# Fitting a minibinder to BrxF

How can one small protein suit a surface where acidic and basic side chains lie among exposed leucines and an isoleucine? Covering nonpolar groups is generally favorable, but covering a charge costs it its water. This is the problem posed by our site on BrxF, a bacterial P-loop-containing protein of the BREX-3 system.

Target sequence: MKLLSTLIKSFNVNMDLLKKITIPIIFCSLEPRLIKLIDECKYQKLSLNLELSKTLLKKEIHNRTQFVTDEVMEIVNSKHGPIFLIDYEMLFDPRYQIDVIKLFCELSRKTQIIVKWCGTFEDNHLIFATPDYSDYHSYNINNYQIICVN

Starting binder, 91 residues: GKETEEELKLELEQAKKTSDFGQAYYELLKKYASTEEQKKAAKELEGLLDKFDKAYKNKDPDAYDLALKINAVLGENKLSKDEILEIKESN

A model of the two together, with the target as the first chain:
Amino acid sequence: MKLLSTLIKSFNVNMDLLKKITIPIIFCSLEPRLIKLIDECKYQKLSLNLELSKTLLKKEIHNRTQFVTDEVMEIVNSKHGPIFLIDYEMLFDPRYQIDVIKLFCELSRKTQIIVKWCGTFEDNHLIFATPDYSDYHSYNINNYQIICVN
Amino acid sequence: GKETEEELKLELEQAKKTSDFGQAYYELLKKYASTEEQKKAAKELEGLLDKFDKAYKNKDPDAYDLALKINAVLGENKLSKDEILEIKESN
Repeated sequence: MKLLSTLIKSFNVNMDLLKKITIPIIFCSLEPRLIKLIDECKYQKLSLNLELSKTLLKKEIHNRTQFVTDEVMEIVNSKHGPIFLIDYEMLFDPRYQIDVIKLFCELSRKTQIIVKWCGTFEDNHLIFATPDYSDYHSYNINNYQIICVN
Repeated sequence: GKETEEELKLELEQAKKTSDFGQAYYELLKKYASTEEQKKAAKELEGLLDKFDKAYKNKDPDAYDLALKINAVLGENKLSKDEILEIKESN
């Protein structure tokens, strides 16, 4: 089935959608109904800030930035069943040079991925931080195969 | 070199953001901690934040290690989801 729109309203999210996704769903807001649906679909909460921090502490300091993407892939691929990403702000560190939305898409090839967006959403852009900060990012959702819920 | 100086600057900026979030979380733990695990987390976080302040002032690359340890404490310790999200949105 062909999805012609990457932006939908929260009331259009139901269990059938959550059970059948093949691309990431990015929630710009979560309401109690959605939280309940996500729980009923058995999505496992995953904090990448926690898991990645533990992994990076084991590595030599000068090796940490080079392999962050690989470490994230290992963390997520080691899980069974669908994943709800909740804490991942460290991925926006400019040293890592990660396109975070593209990474979510790559993770979704093997694992059903939903995400609570940690920034703001404006004018079809997922925004993290503000332009004054070195970790500022703005993602035009039309450049990605994702479902954005606002 | 200049690239090395820029990398350290970015590293310290990211570590500082983590520490600021950890400080806000610590203040919530002081208000709401009721279990022994939460009280232990508050004590551990207090120690890490103090060490971070010293390392950060000295531009010590150990500041980033301390930030990673702060992240681990934040992820393992239990305030309600809403309280954690409130802190994240204020940063």

All structures and outcomes here are computational predictions about the interface, not measurements. Each variant is compared with the baseline, the best design so far, and every change is in the binder.

## K17->I/G75->Q

Problem: Can you tell me whether K17->I/G75->Q improves or worsens predicted binding?

Solution: It worsens it greatly. In the baseline, K17 in binder helix 1 forms a salt bridge with target D135, and G75 in helix 3 grazes target L50. The variant cannot be placed reliably on the target. Losing the bridge or crowding the glycine's space could be responsible. We keep the starting design.

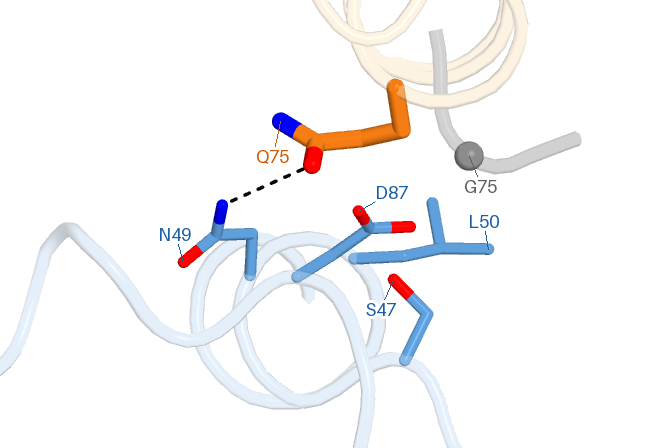
G75->Q, with the old residue in gray, the new in orange, and target S47, N49, L50 and D87 in blue. Dashes in these pictures mark polar contacts in a single prediction; the description keeps to bonds found in a majority of the models.

## Q14->R

Problem: True or false: Q14->R changes predicted binding very little.

Solution: False; it deteriorates sharply. Q14 in helix 1 rests against target D93, P94 and D135. Arginine might seem suited to those acids, yet no dependable binding arrangement emerges. Perhaps it is too long for the space. The baseline stands.

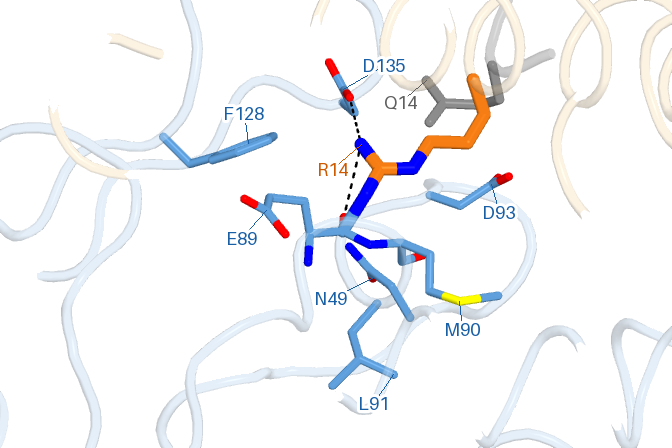
Q14->R, with target residues including E89, M90, D93 and D135.

## P61->D/A72->I

Problem: Is P61->D/A72->I expected to enhance or reduce affinity?

Solution: It is expected to enhance it greatly. In helix 3, A72 only brushes target L50, whereas I72 packs against target L50, S53 and K54. Binder D61 lightly touches target I61, where proline has no stable contact. Elsewhere, binder D65 gains packing with target L57, and binder Y64 loses its hydrogen bond to target R95. Better filling at position 72 is a plausible cause, though either change may contribute. Both enter the baseline.

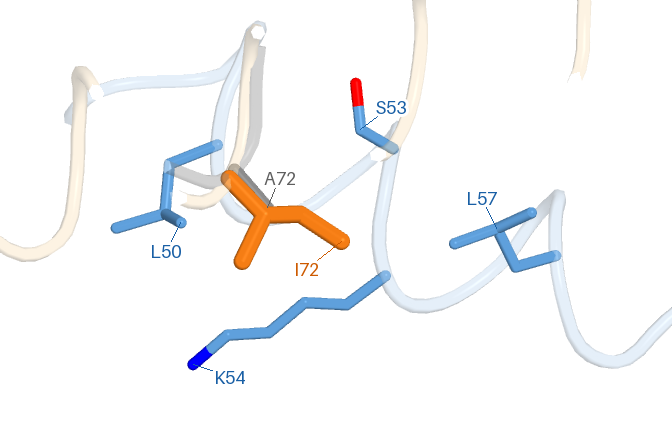
A72->I beside target L50, S53, K54 and L57.

## Y64->F/E76->R

Problem: Weaker or stronger: the binder with Y64->F/E76->R?

Solution: Weaker, by prediction. Both positions lie in helix 3. Without its hydroxyl, binder residue 64 trades a hydrogen bond to target Y96 for packing against target I61. Binder E76 lies against target L50 and pairs with target K54, while R76 brings a positive charge near that lysine. Either lost polar interaction could matter, and neither change is kept.

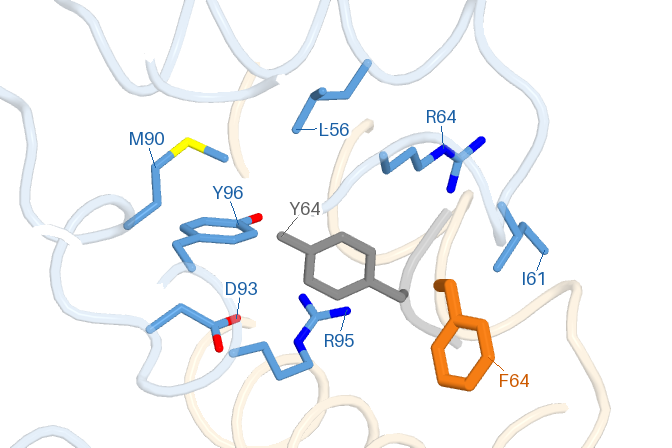
Y64->F among target residues including I61, R64, R95 and Y96.

## I72->A/S80->D

Problem: I72->A/S80->D would impair recognition of the target. True?

Solution: True, predicted recognition suffers badly. Alanine only skims target L50 and K54, giving up isoleucine's close fit. In a binder loop, S80->D removes a faint contact with target D87. The lost packing seems the likelier cause, and we retain the baseline.

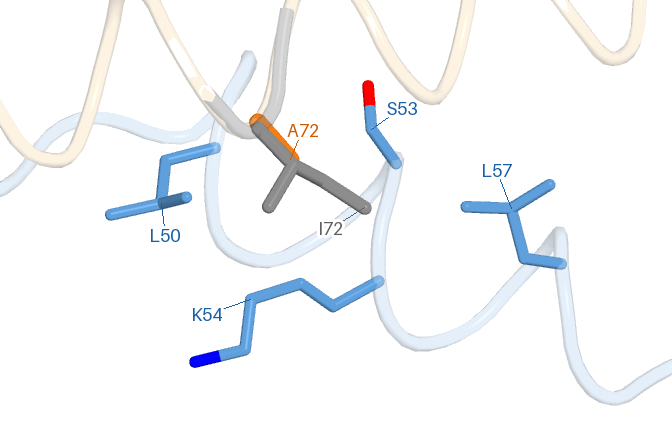
I72->A facing target L50, S53, K54 and L57.

## E11->D/I72->W

Problem: Does E11->D/I72->W improve or worsen modelled binding?

Solution: It worsens it severely. In helix 1, the shorter D11 keeps the salt bridge to target R95 but no longer packs against it. Binder W72 touches target L50, K54 and L57 but leaves S53, and binder E76 loses its bridge to target K54. The large ring may disturb its neighbors, although position 11 could share the blame. Both changes are dropped.

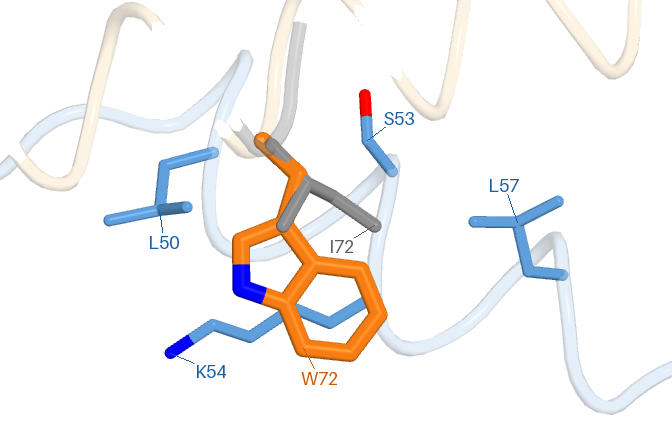
I72->W with target L50, S53, K54 and L57.

## T4->S/K78->G

Problem: True or false: compared with the baseline, T4->S/K78->G changes predicted binding very little.

Solution: True. Both positions lie in binder loops and make no lasting contact with the target before or after, which probably explains the indifference. The baseline stays.

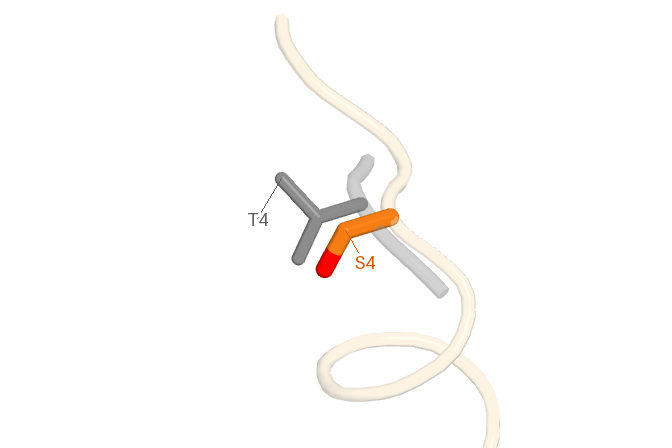
T4->S, with no target residue near enough to draw.

## E3->V/I72->K

Problem: Should we expect E3->V/I72->K to raise or lower affinity?

Solution: We should expect a large drop. Binder K72 still touches target K54 but abandons L50 and S53, and the bridge from binder E76 to that lysine disappears. A positive charge plausibly suits neither the target's leucine nor its lysine. Meanwhile, V3 loses the glancing contacts that loop residue E3 makes with target I61 and R95. We keep neither change.

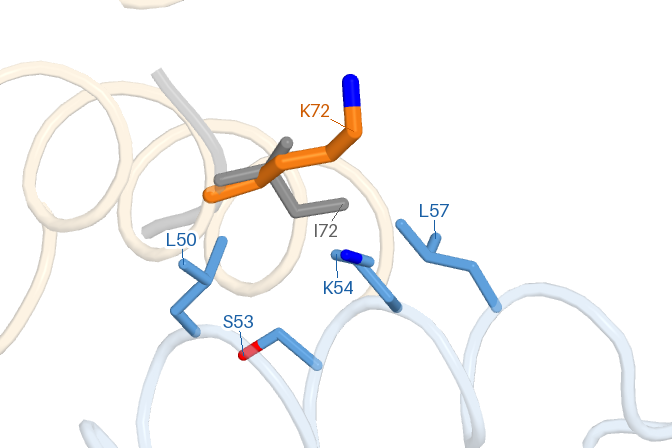
I72->K next to target L50, S53, K54 and L57.

## E11->I

Problem: Weaker or stronger: the binder with E11->I?

Solution: Stronger, as modelled. Isoleucine gives up the salt bridge with target R95 but still packs against it. Binder K17 gains packing with target Y133, as do binder D61 and Y64 with target I61. Arginine has a hydrocarbon stem, and a nonpolar partner may serve it better than an exposed ion pair competing with water. I11 joins the baseline.

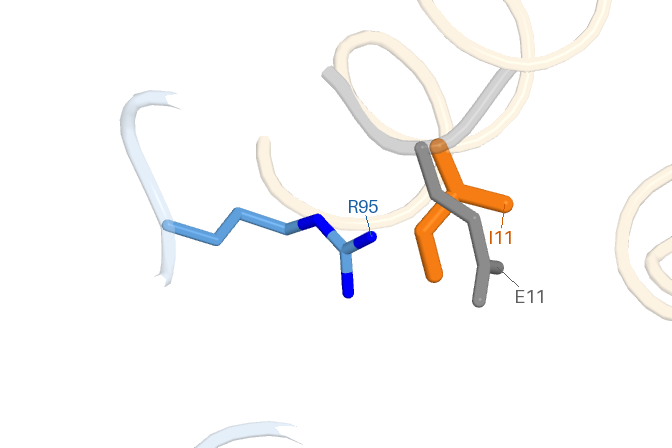
E11->I beside target R95.

## E3->D/N71->I

Problem: E3->D/N71->I would impair recognition of the target. True?

Solution: True, recognition is predicted to suffer. In helix 3, N71 touches target N49 and hydrogen-bonds to target S53. Isoleucine touches both but cannot make that bond, possibly leaving the serine hydroxyl unsatisfied. Binder D3 also loses a marginal contact with target I61, so the cause is not isolated. The baseline holds.

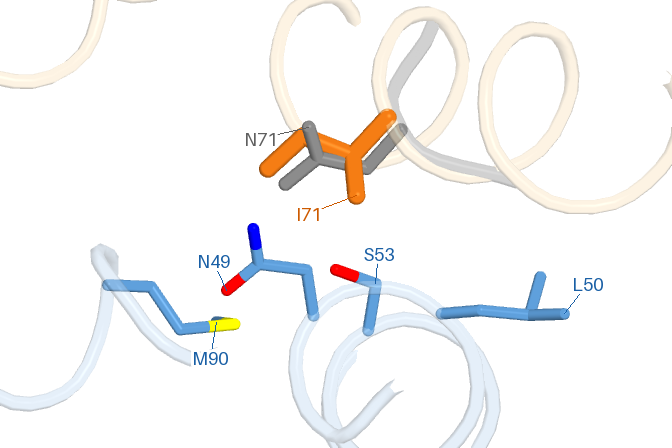
N71->I with target N49, L50, S53 and M90.

## Y25->R

Problem: Can you tell me whether Y25->R improves or worsens predicted binding?

Solution: Neither; it looks neutral. Y25 in helix 1 has no persistent target contact, while arginine forms salt bridges with target D87 and E89. The new contacts do not explain the lack of gain, though the cost of stripping water from charges may offset them. The baseline is unchanged.

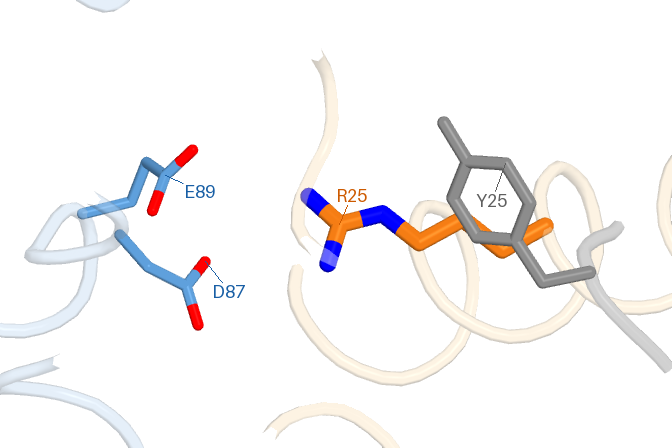
Y25->R with target D87 and E89.

## T4->S/S80->D

Problem: True or false: T4->S/S80->D makes little difference to computed binding.

Solution: True, although the binder shifts on the target. Binder position 4 stays out of contact, and D80 loses only serine's light touch on target D87. This supports the inference that I72->A drives the earlier loss with I72->A/S80->D. Neither change is adopted.

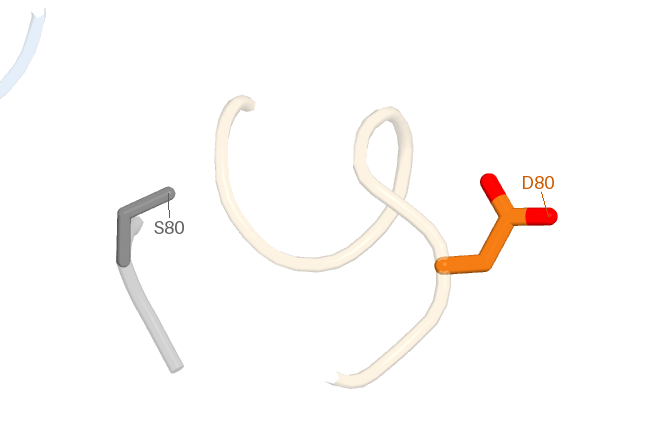
S80->D, with the old binder laid onto the new pose and no target residue close enough to draw.

## Q14->E

Problem: Is Q14->E expected to be affinity-enhancing or affinity-reducing?

Solution: It is expected to be reducing. Binder Q14 packs against target D93 and D135. Glutamate has nearly the same shape and still touches D93, but it puts a negative charge near both acids, so repulsion is the likely cause. Since arginine also fares poorly, the position appears to prefer a neutral side chain. Q14 stays.

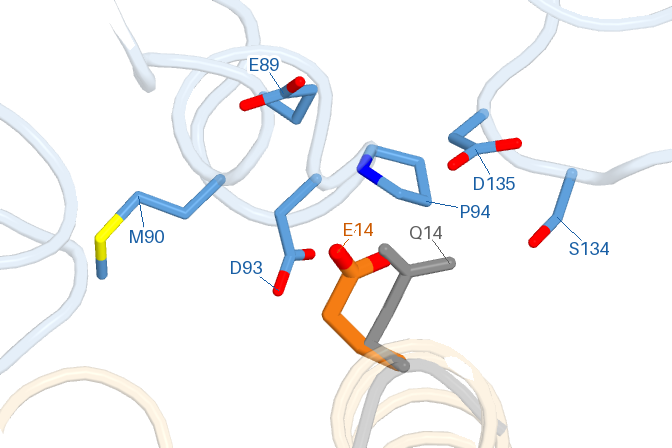
Q14->E among target residues including D93, P94 and D135.

## E3->L/Y25->R

Problem: Weaker or stronger: the binder with E3->L/Y25->R?

Solution: Stronger, in the prediction. Binder L3 settles against target I61, which glutamate hardly reaches, while binder R25 has no stable contact this time. Binder S80 gains packing with target D87, and binder K81 hydrogen-bonds to the backbone of target C118, though binder L10 leaves target P94. Because Y25->R alone is neutral on this baseline, the nonpolar leucine probably supplies the gain, unless the changes cooperate. Both are carried forward.

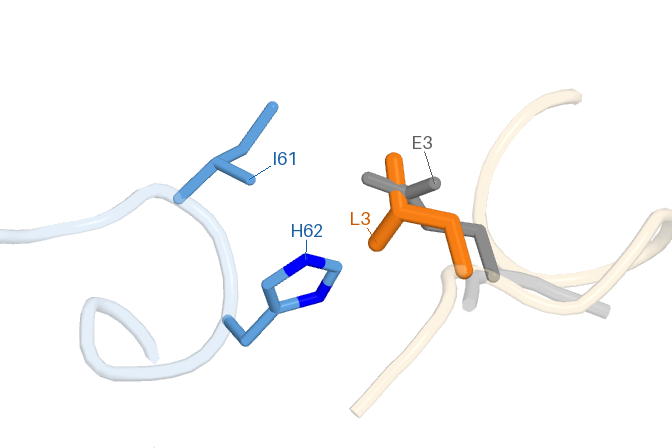
E3->L beside target I61 and H62.

## I11->V

Problem: I11->V would impair recognition of the target. True?

Solution: Not true; predicted recognition stays steady. Valine, like isoleucine, rests against target R95, although binder K17 loses packing with target D135. A smaller branched hydrocarbon seems sufficient here. With no clear gain, we keep I11.

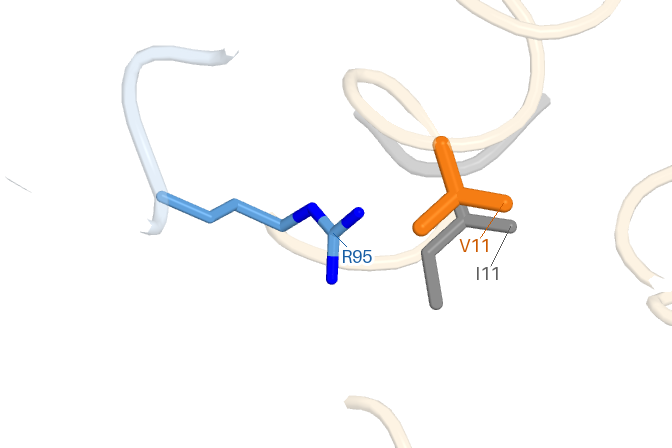
I11->V beside target R95.

## What does BrxF want from a binder?

The best design carries E3->L/E11->I/Y25->R/P61->D/A72->I and is predicted to bind far better than the start.

Final sequence: GKLTEEELKLILEQAKKTSDFGQARYELLKKYASTEEQKKAAKELEGLLDKFDKAYKNKDDDAYDLALKINIVLGENKLSKDEILEIKESN

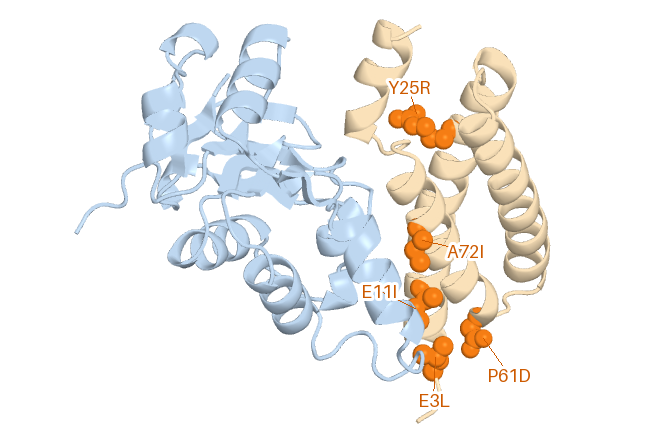
The final complex, with the target pale blue, the binder pale orange and side chains that differ from the start as orange spheres.

The predictions favor branched nonpolar side chains at selected binder positions: isoleucine at 72 against target L50, S53 and K54, isoleucine or valine at 11 against target R95, and probably leucine at 3 against target I61. Binder L68, never varied, covers target S53, L56 and L57.

They also favor keeping neutral Q14 beside target D93 and D135. Paired changes suggest, less firmly, preserving the salt bridges from binder K17 and E76 to target D135 and K54 respectively, and the hydrogen-bonding groups of binder Y64 and N71.

The predictions disfavor glutamate or arginine at binder position 14, and variants with a tiny, very bulky or positive residue at 72. Nor do they reward every added salt bridge: on this surface, they favor well-fitted nonpolar packing with the neighboring polar partners kept in place.